# Side-chain swaps in a minibinder against a DUF882 protein

The starting design is a 63-residue minibinder that lays a helix, a strand and a loop against a DUF882 domain-containing protein from Alphaproteobacteria.

Target sequence: MRGSRDQCKHATRRQIIAGATGWSAATAVGAWPRCSDASFWRIKERKVALHNLWTEEYLELIYWRDGVYLAEPLTQFDYLLRDWRSHQIGKMFRGVFDQLFWLNQTLGGETTFGVISGFRSVETNKMLKKTSEGVATNSLHTYGMAIDVRVQGVASTHVWRQAIELGMGGVGLYRSSDFVHLDVGPVRSWDG

Starting binder: MKELSRRTLGDLEGTFEEDEDTGELQAEFKLPDDDFEFTIPVKDEAQFLSSLEHMVRLLEERF

Modelled complex:
């Protein structure tokens, strides 16, 4: 009878709200509700699966657990998302992974994101700007704030609509190239 | 570009601008002592201001 999730849905609203508000005395040592196991409802994990479509590298890692971002998984994601043209590794904003995590939940919770582009060096971005008209400013990819993805078996228009509903940053649809741009900048959307 | 207003919040400078040829509006965000510079289209000043606040929070939680 292990794993009944209905039991853990009875965690009190007060404890959930307190955890979300970050009260300083909120580490409820010894006062956990008895849904089934005191550690069960307190263990929250965020996991993302990435497949770099250029290098074929694959990672599926828990990067956040119990309110704490995990340095080693994030470092591994930064490597996977590196500018493979210049070999430069940039540090990705953790909000990129949070947006992917929640987007995955809206898509059914078992999504691997095919990565077209993650971090871009300034050199790579300048080269890409020369082959694309109308690009006038630094890309959020050069700051580790953006990722271009597609999801095998899911239309990019659907991914795009779901990401818009999350409202976690900028979301662009690119139909011809078949990908969605996601960033952690101001909330906005476009159909490219 | 015609500057319509300018705001500083924390270290981040935001500039609300209009393209004099097209009438299109944009917000530019810059850290004066850093090479950070980022520009987006905006519909109005309200969206510029909300975007400025967003960028300040983002940069405070950078890593």
């Amino acid at each position: 009878m292990r794993g009944s999730r209905d039991q853990c849905k009875h965690a009190t609203r007060r404890q959930i709200i307190a955890g979300a508000t970050g009260w300083s005395a909120a580490t409820a040592v010894g006062a956990w509700p008895r849904c089934s196991d005191a550690s069960f409802w307190r263990i929250k994990e965020r996991k993302v699966a990435l497949h770099n479509l250029w290098t074929e590298e694959y990672l599926e890692l828990i990067y956040w657990r119990d309110g704490v971002y995990l340095a080693e998984p994030l470092t591994q994601f930064d490597y996977l998302l590196r500018d493979w043209r210049s070999h430069q590794i940039g540090k990705m904003f953790r909000g990129v992974f949070d947006q992917l995590f929640w987007l995955n939940q809206t898509l059914g919770g078992e999504t691997t994101f095919g990565v077209i582009s993650g971090f871009r060096s300034v050199e790579t971005n300048k080269m890409l700007k020369k082959t694309s008209e109308g690009v006038a400013t630094n890309s959020l990819h050069t700051y580790g704030m953006a990722i271009d993805v597609r999801v095998q078996g899911v239309a990019s228009t659907h991914v795009w609509r779901q990401a818009i509903e999350l409202g976690m940053g900028g979301v662009g649809l690119y139909r011809s190239s078949d990908f969605v741009h996601l960033d952690v900048g101001p909330v906005r959307s476009w159909d490219g | 570009m015609k500057e319509l207003s300018r705001r500083t919040l924390g270290d981040l400078e935001g500039t609300f601008e209009e393209d004099e040829d097209t009438g299109e509006l944009q917000a530019e965000f810059k850290l004066p002592d850093d090479d950070f510079e980022f520009t987006i289209p905006v519909k109005d000043e309200a969206q510029f201001l909300s975007s400025l606040e967003h960028m300040v929070r983002l940069l405070e939680e950078r890593f």

On the binder's helix, S51, H54 and M55 surround target P186, and H54 hydrogen-bonds to the backbone of target V184 and G185. Farther along, L58 and R62 reach target F93. The binder's strand adds F38 and I40 against target P186, while its loop residues D35 and F36 meet target Y143.

All structures and binding outcomes here are computational estimates, not measurements. Every swap is in the binder, and each variant is built from and compared with the parent, the best design so far.

## 1. F38->L, E61->V, R62->Q

F38 touches target L140 and P186, R62 touches target F93, and E61 has no steady partner. How does predicted affinity change?

It falls. L38 keeps only target L140, and Q62 loses F93. Either loss could contribute.

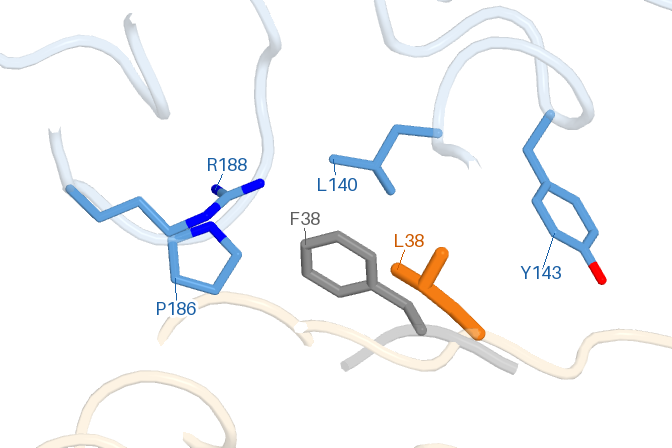
F38->L beside target L140, P186 and R188, with the old side chain gray, the new one orange and target residues blue. Throughout, dashed lines are the polar contacts of just the one model drawn; the discussion ignores those that don't recur across predictions.

## 2. F63->L

The terminal F63 makes no steady target contact. Does leucine improve binding over the parent?

No, predicted binding is on a par. L63 also lacks a partner, which probably explains the indifference.

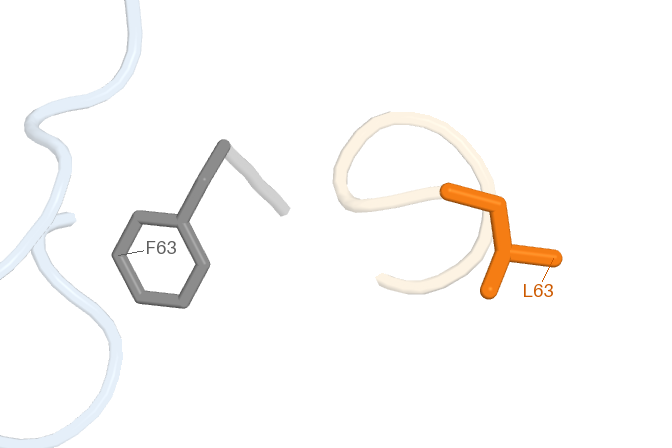
F63->L, with the old binder overlaid on the new pose and no target residue nearby.

## 3. F36->Y, Q47->L

F36 rests against target Y143, and Q47 grazes target V187. Could these swaps tighten the hold?

No, the modelled hold is far looser, with no reliable bound arrangement. Tyrosine's hydroxyl may be costly to bury, but neither swap is tested alone.

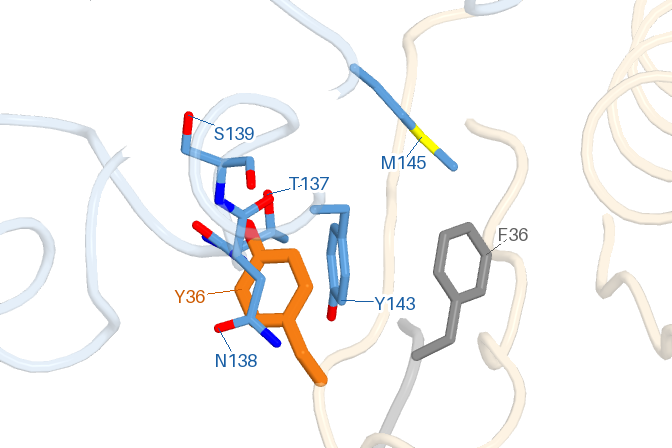
F36->Y, overlaid on the parent's pose near target N138, Y143 and M145.

## 4. H54->L, L58->M, F63->W

H54 bonds to the target backbone, L58 contacts target F93, M145 and V184, and F63 is unengaged. What happens to predicted affinity?

It falls sharply, and the binder's placement becomes uncertain. Leucine cannot make histidine's side-chain hydrogen bonds, a plausible cause, though the other swaps may contribute.

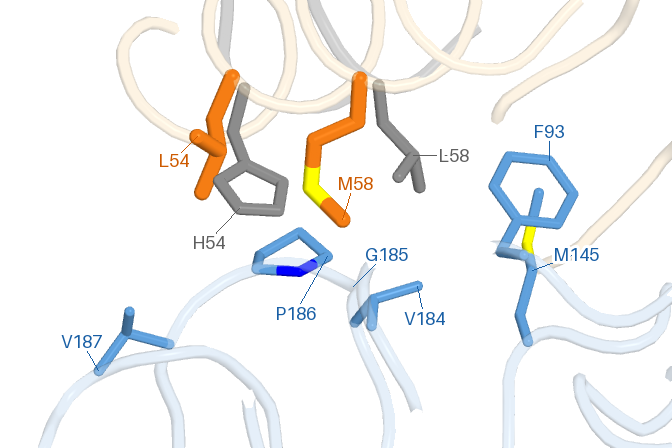
L58->M and H54->L, overlaid on the parent's pose near target F93, V184, G185 and P186.

## 5. F36->Y, L58->F

F36 leans on target Y143, while L58 sits among target F93, M145 and V184. Does this variant bind better than the parent?

No, predicted binding declines greatly, leaving no trustworthy pose. A ring may crowd position 58, but F36->Y, shared with variant 3, could also be responsible.

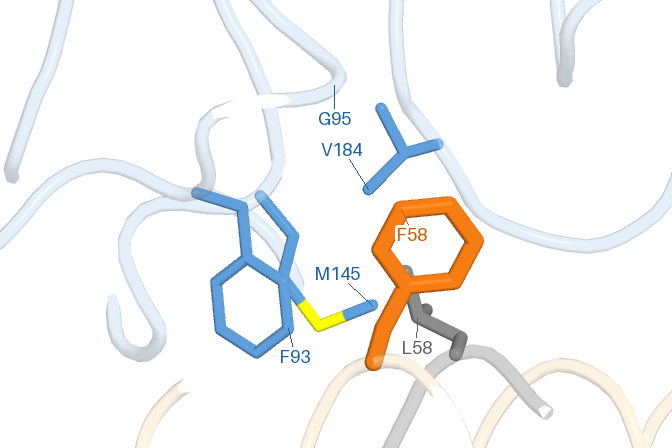
L58->F among target F93, M145 and V184.

## 6. F63->W

F63 has no lasting partner. Could a larger ring give a tighter hold?

No, the computed hold stays similar. W63 touches target K91 and makes a backbone hydrogen bond to target R94, while binder E37 gains one to target N138. Extra contacts need not improve a prediction.

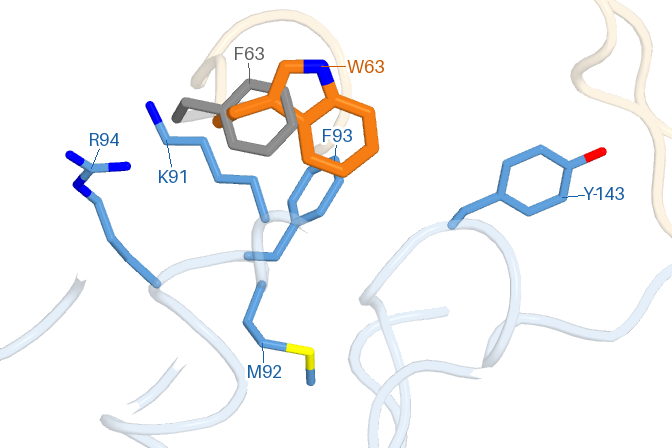
F63->W near target K91, F93 and R94.

## 7. F63->K

The same unengaged F63 now becomes charged. How does predicted affinity respond?

It rises, and this variant becomes the parent. K63 has no steady contact, but binder L59 now meets target Y143. Lysine may suit an exposed terminus and let the helix settle differently; its own contacts offer no explanation.

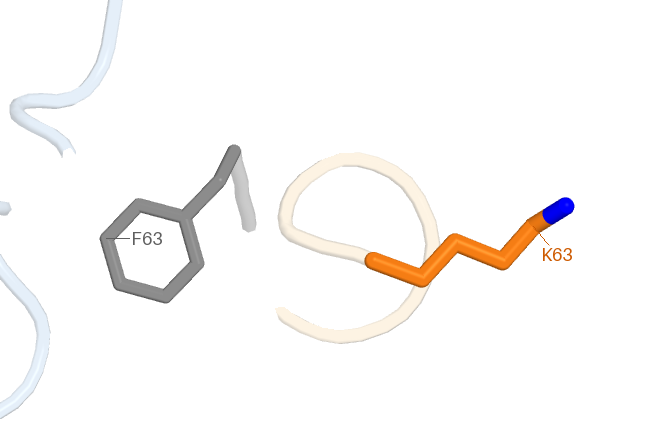
F63->K, with the old binder overlaid on the new pose and no target residue nearby.

## 8. I40->N, M55->F, L59->Q

I40 touches target P186 and R188, M55 touches target P186, and L59 touches target Y143. Is binding improved over the parent?

No, predicted binding is far weaker, and no dependable complex emerges. Polar amides at 40 and 59 may spoil hydrophobic packing, and F55 may be too bulky. These effects cannot be separated.

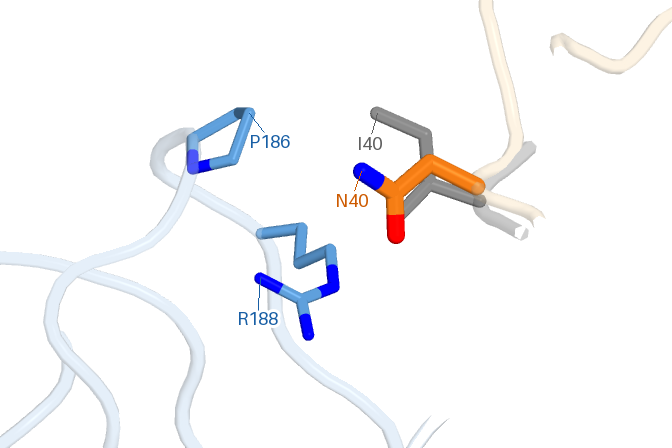
I40->N, overlaid on the parent's pose beside target P186 and R188.

## 9. L59->K

L59 lies against target Y143. Could lysine here tighten the hold?

No, the predicted hold is far looser, with no convincing placement. This lone swap suggests that position 59 needs a nonpolar side chain, perhaps because binding shields it from water.

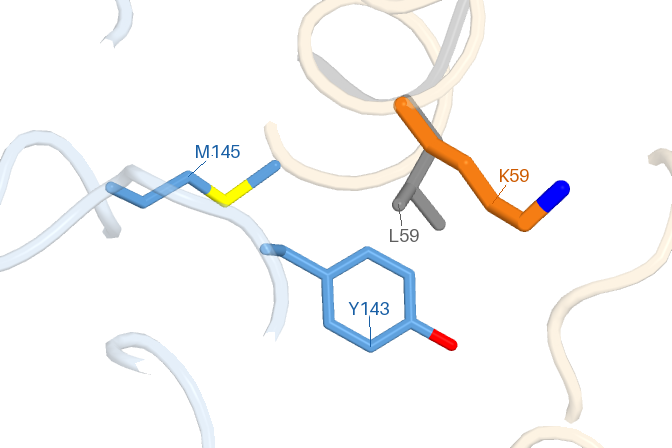
L59->K beside target Y143 and M145.

## 10. L59->F, E61->L, R62->N

In the parent, L59 and R62 touch target Y143, and E61 touches target F93. Which way does predicted affinity move?

It rises, and all three swaps carry forward. The pose shifts: F59 and N62 meet target F93, N62 hydrogen-bonds to the backbone of target R94, and L61's backbone also bonds to R94. Binder F36, E37 and M55 gain contacts with target M145, Y143 and G185 respectively, while binder L31 and D34 leave Y143. Better anchoring of the helix end seems likely, though no single swap can take credit.

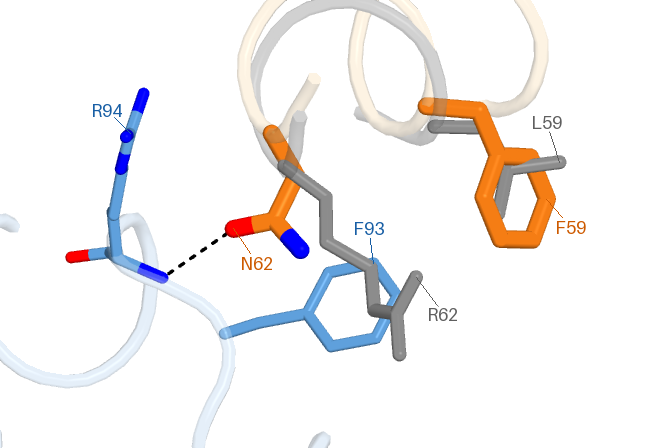
R62->N and L59->F near target F93 and R94, with the old binder overlaid on the new pose.

## 11. Q47->K, L58->K, F59->Y

Q47 brushes target V187, L58 contacts target F93 and V184, and F59 shares F93. Does binding improve on the parent's?

No, predicted binding declines steeply, and the binder cannot be placed with confidence. A charge and a hydroxyl probably suit this hydrophobic patch poorly, although the swaps are not isolated.

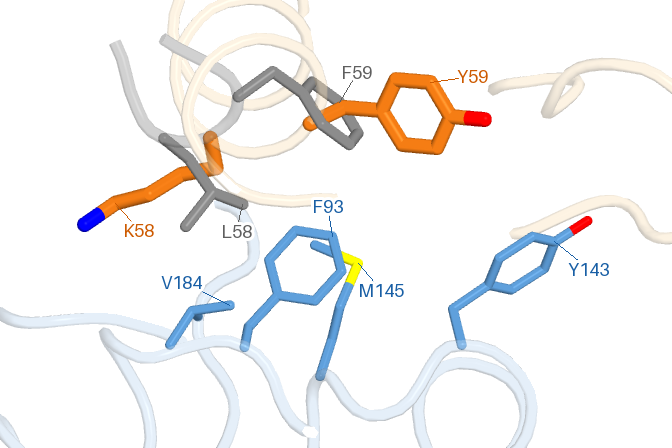
L58->K and F59->Y near target F93, M145 and V184.

## 12. D34->T, L58->V

Loop residue D34 has no steady partner, and L58 rests on target F93 and V184. Could this pair give a tighter hold?

Yes, the modelled hold is tighter, making this the parent. V58 keeps both partners, and T34 has none. Binder H54 trades packing against target G185 for M168, and binder L61 reaches target Y69. The smaller valine may let the helix seat better, but an indirect effect of T34 remains possible.

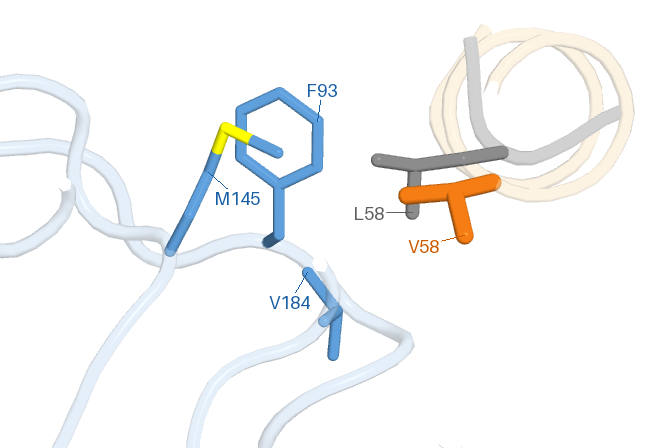
L58->V among target F93, M145 and V184.

## 13. E37->P

On the strand, E37's backbone hydrogen-bonds to target Y143. What does proline do to predicted affinity?

Predicted affinity falls. P37 bonds to target N138 instead. Binder L31, T34 and F36 gain contacts with target Y143, but D35 loses its bond there, F36 leaves target M145, and F38 leaves target R188. Proline's constrained backbone probably distorts the strand and neighbouring loop.

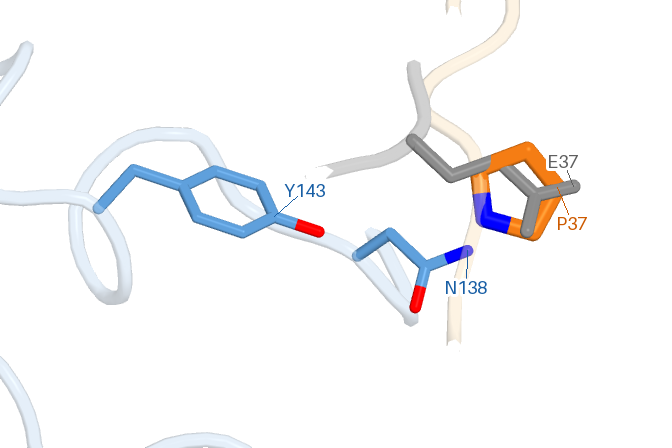
E37->P beside target N138 and Y143.

## 14. L25->F

L25, on another strand, has no steady target contact. Does phenylalanine improve binding?

No, predicted binding roughly matches the parent's. F25 finds no partner either, presumably because it lies outside the interface.

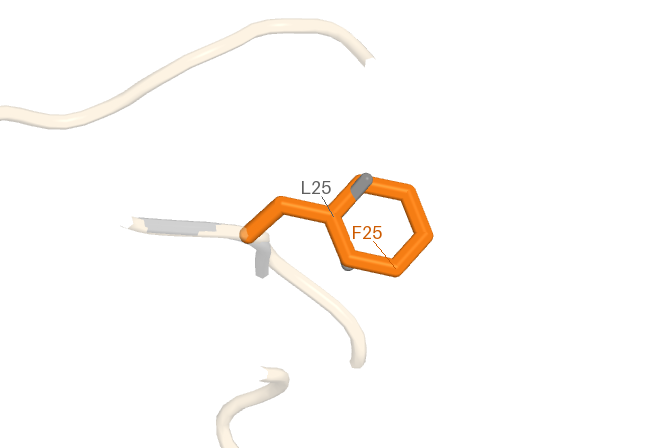
L25->F, with no target residue close enough to draw.

## 15. L12->V, P32->K, S51->Y

L12 and P32 lack steady partners, while S51 touches target P186. Could these swaps strengthen the hold?

No, the expected hold stays similar. Y51 still touches target P186, and V12 and K32 remain unengaged. Binder F29 loses target P186 and binder F38 loses target R188, with little net effect. Position 51 seems to have room for a ring.

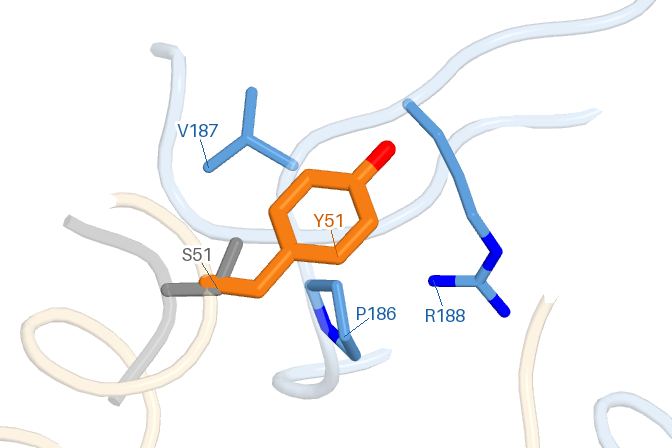
S51->Y near target P186, V187 and R188.

## 16. F38->M, N62->Y

F38 spans target L140, P186 and R188, while N62 touches target F93 and bonds to target R94's backbone. How does predicted affinity change?

It falls. M38 loses target R188, and Y62 lies against target R94 and G95 without the hydrogen bond. Binder F29, H54 and L61 lose target P186, M168 and Y69 respectively, though H54 regains G185. Losing either the ring at 38 or the amide at 62 could explain the decline.

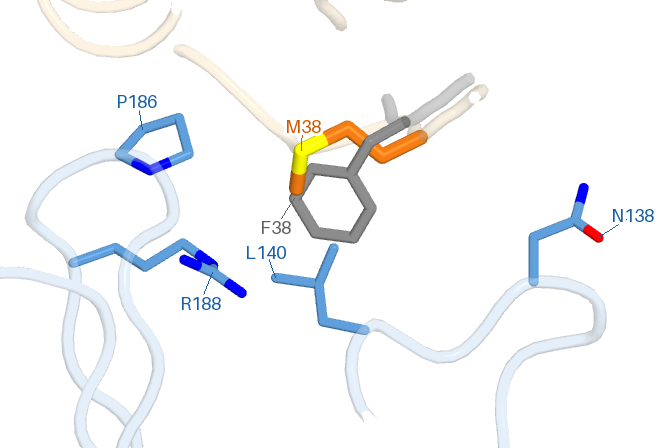
F38->M beside target L140, P186 and R188.

## What the target wants from a binder

The best design is variant 12, predicted to bind far better than the start. It carries D34->T, L58->V, L59->F, E61->L, R62->N and F63->K.

Final binder: MKELSRRTLGDLEGTFEEDEDTGELQAEFKLPDTDFEFTIPVKDEAQFLSSLEHMVRVFELNK

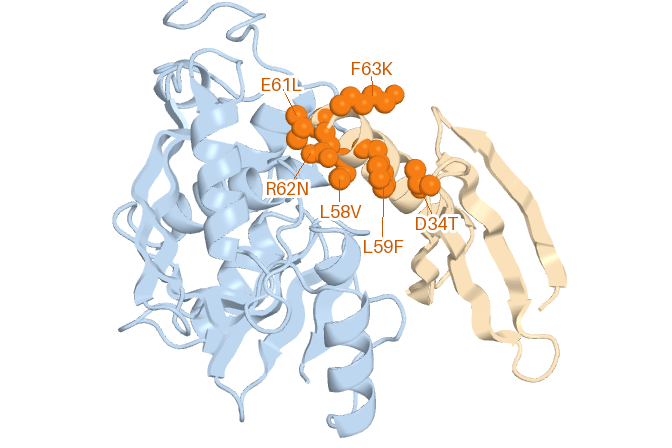
The final complex, with the target pale blue, the binder pale orange and side chains that differ from the start as orange spheres.

The predictions favor nonpolar cover over two areas. Binder F36, F38, I40 and M55 cover the surface around target L140, Y143 and P186, while a compact V58 and a hydrophobic F59 meet target F93. They also favor polar side chains that reach the target's backbone: histidine at 54 for V184 and G185, and asparagine at 62 for R94. The binder's own backbone bonds to target Y143 from positions 35 and 37, and to target R94 from 61 and 63, with lysine the best terminus tried.

The clearest things to avoid are lysine at 59 and proline at 37, each tested alone. With less certainty, because the swaps come in groups, the predictions also disfavor tyrosine at 36, replacing F38 or H54, a polar residue at 40, and a bulky or charged one at 58.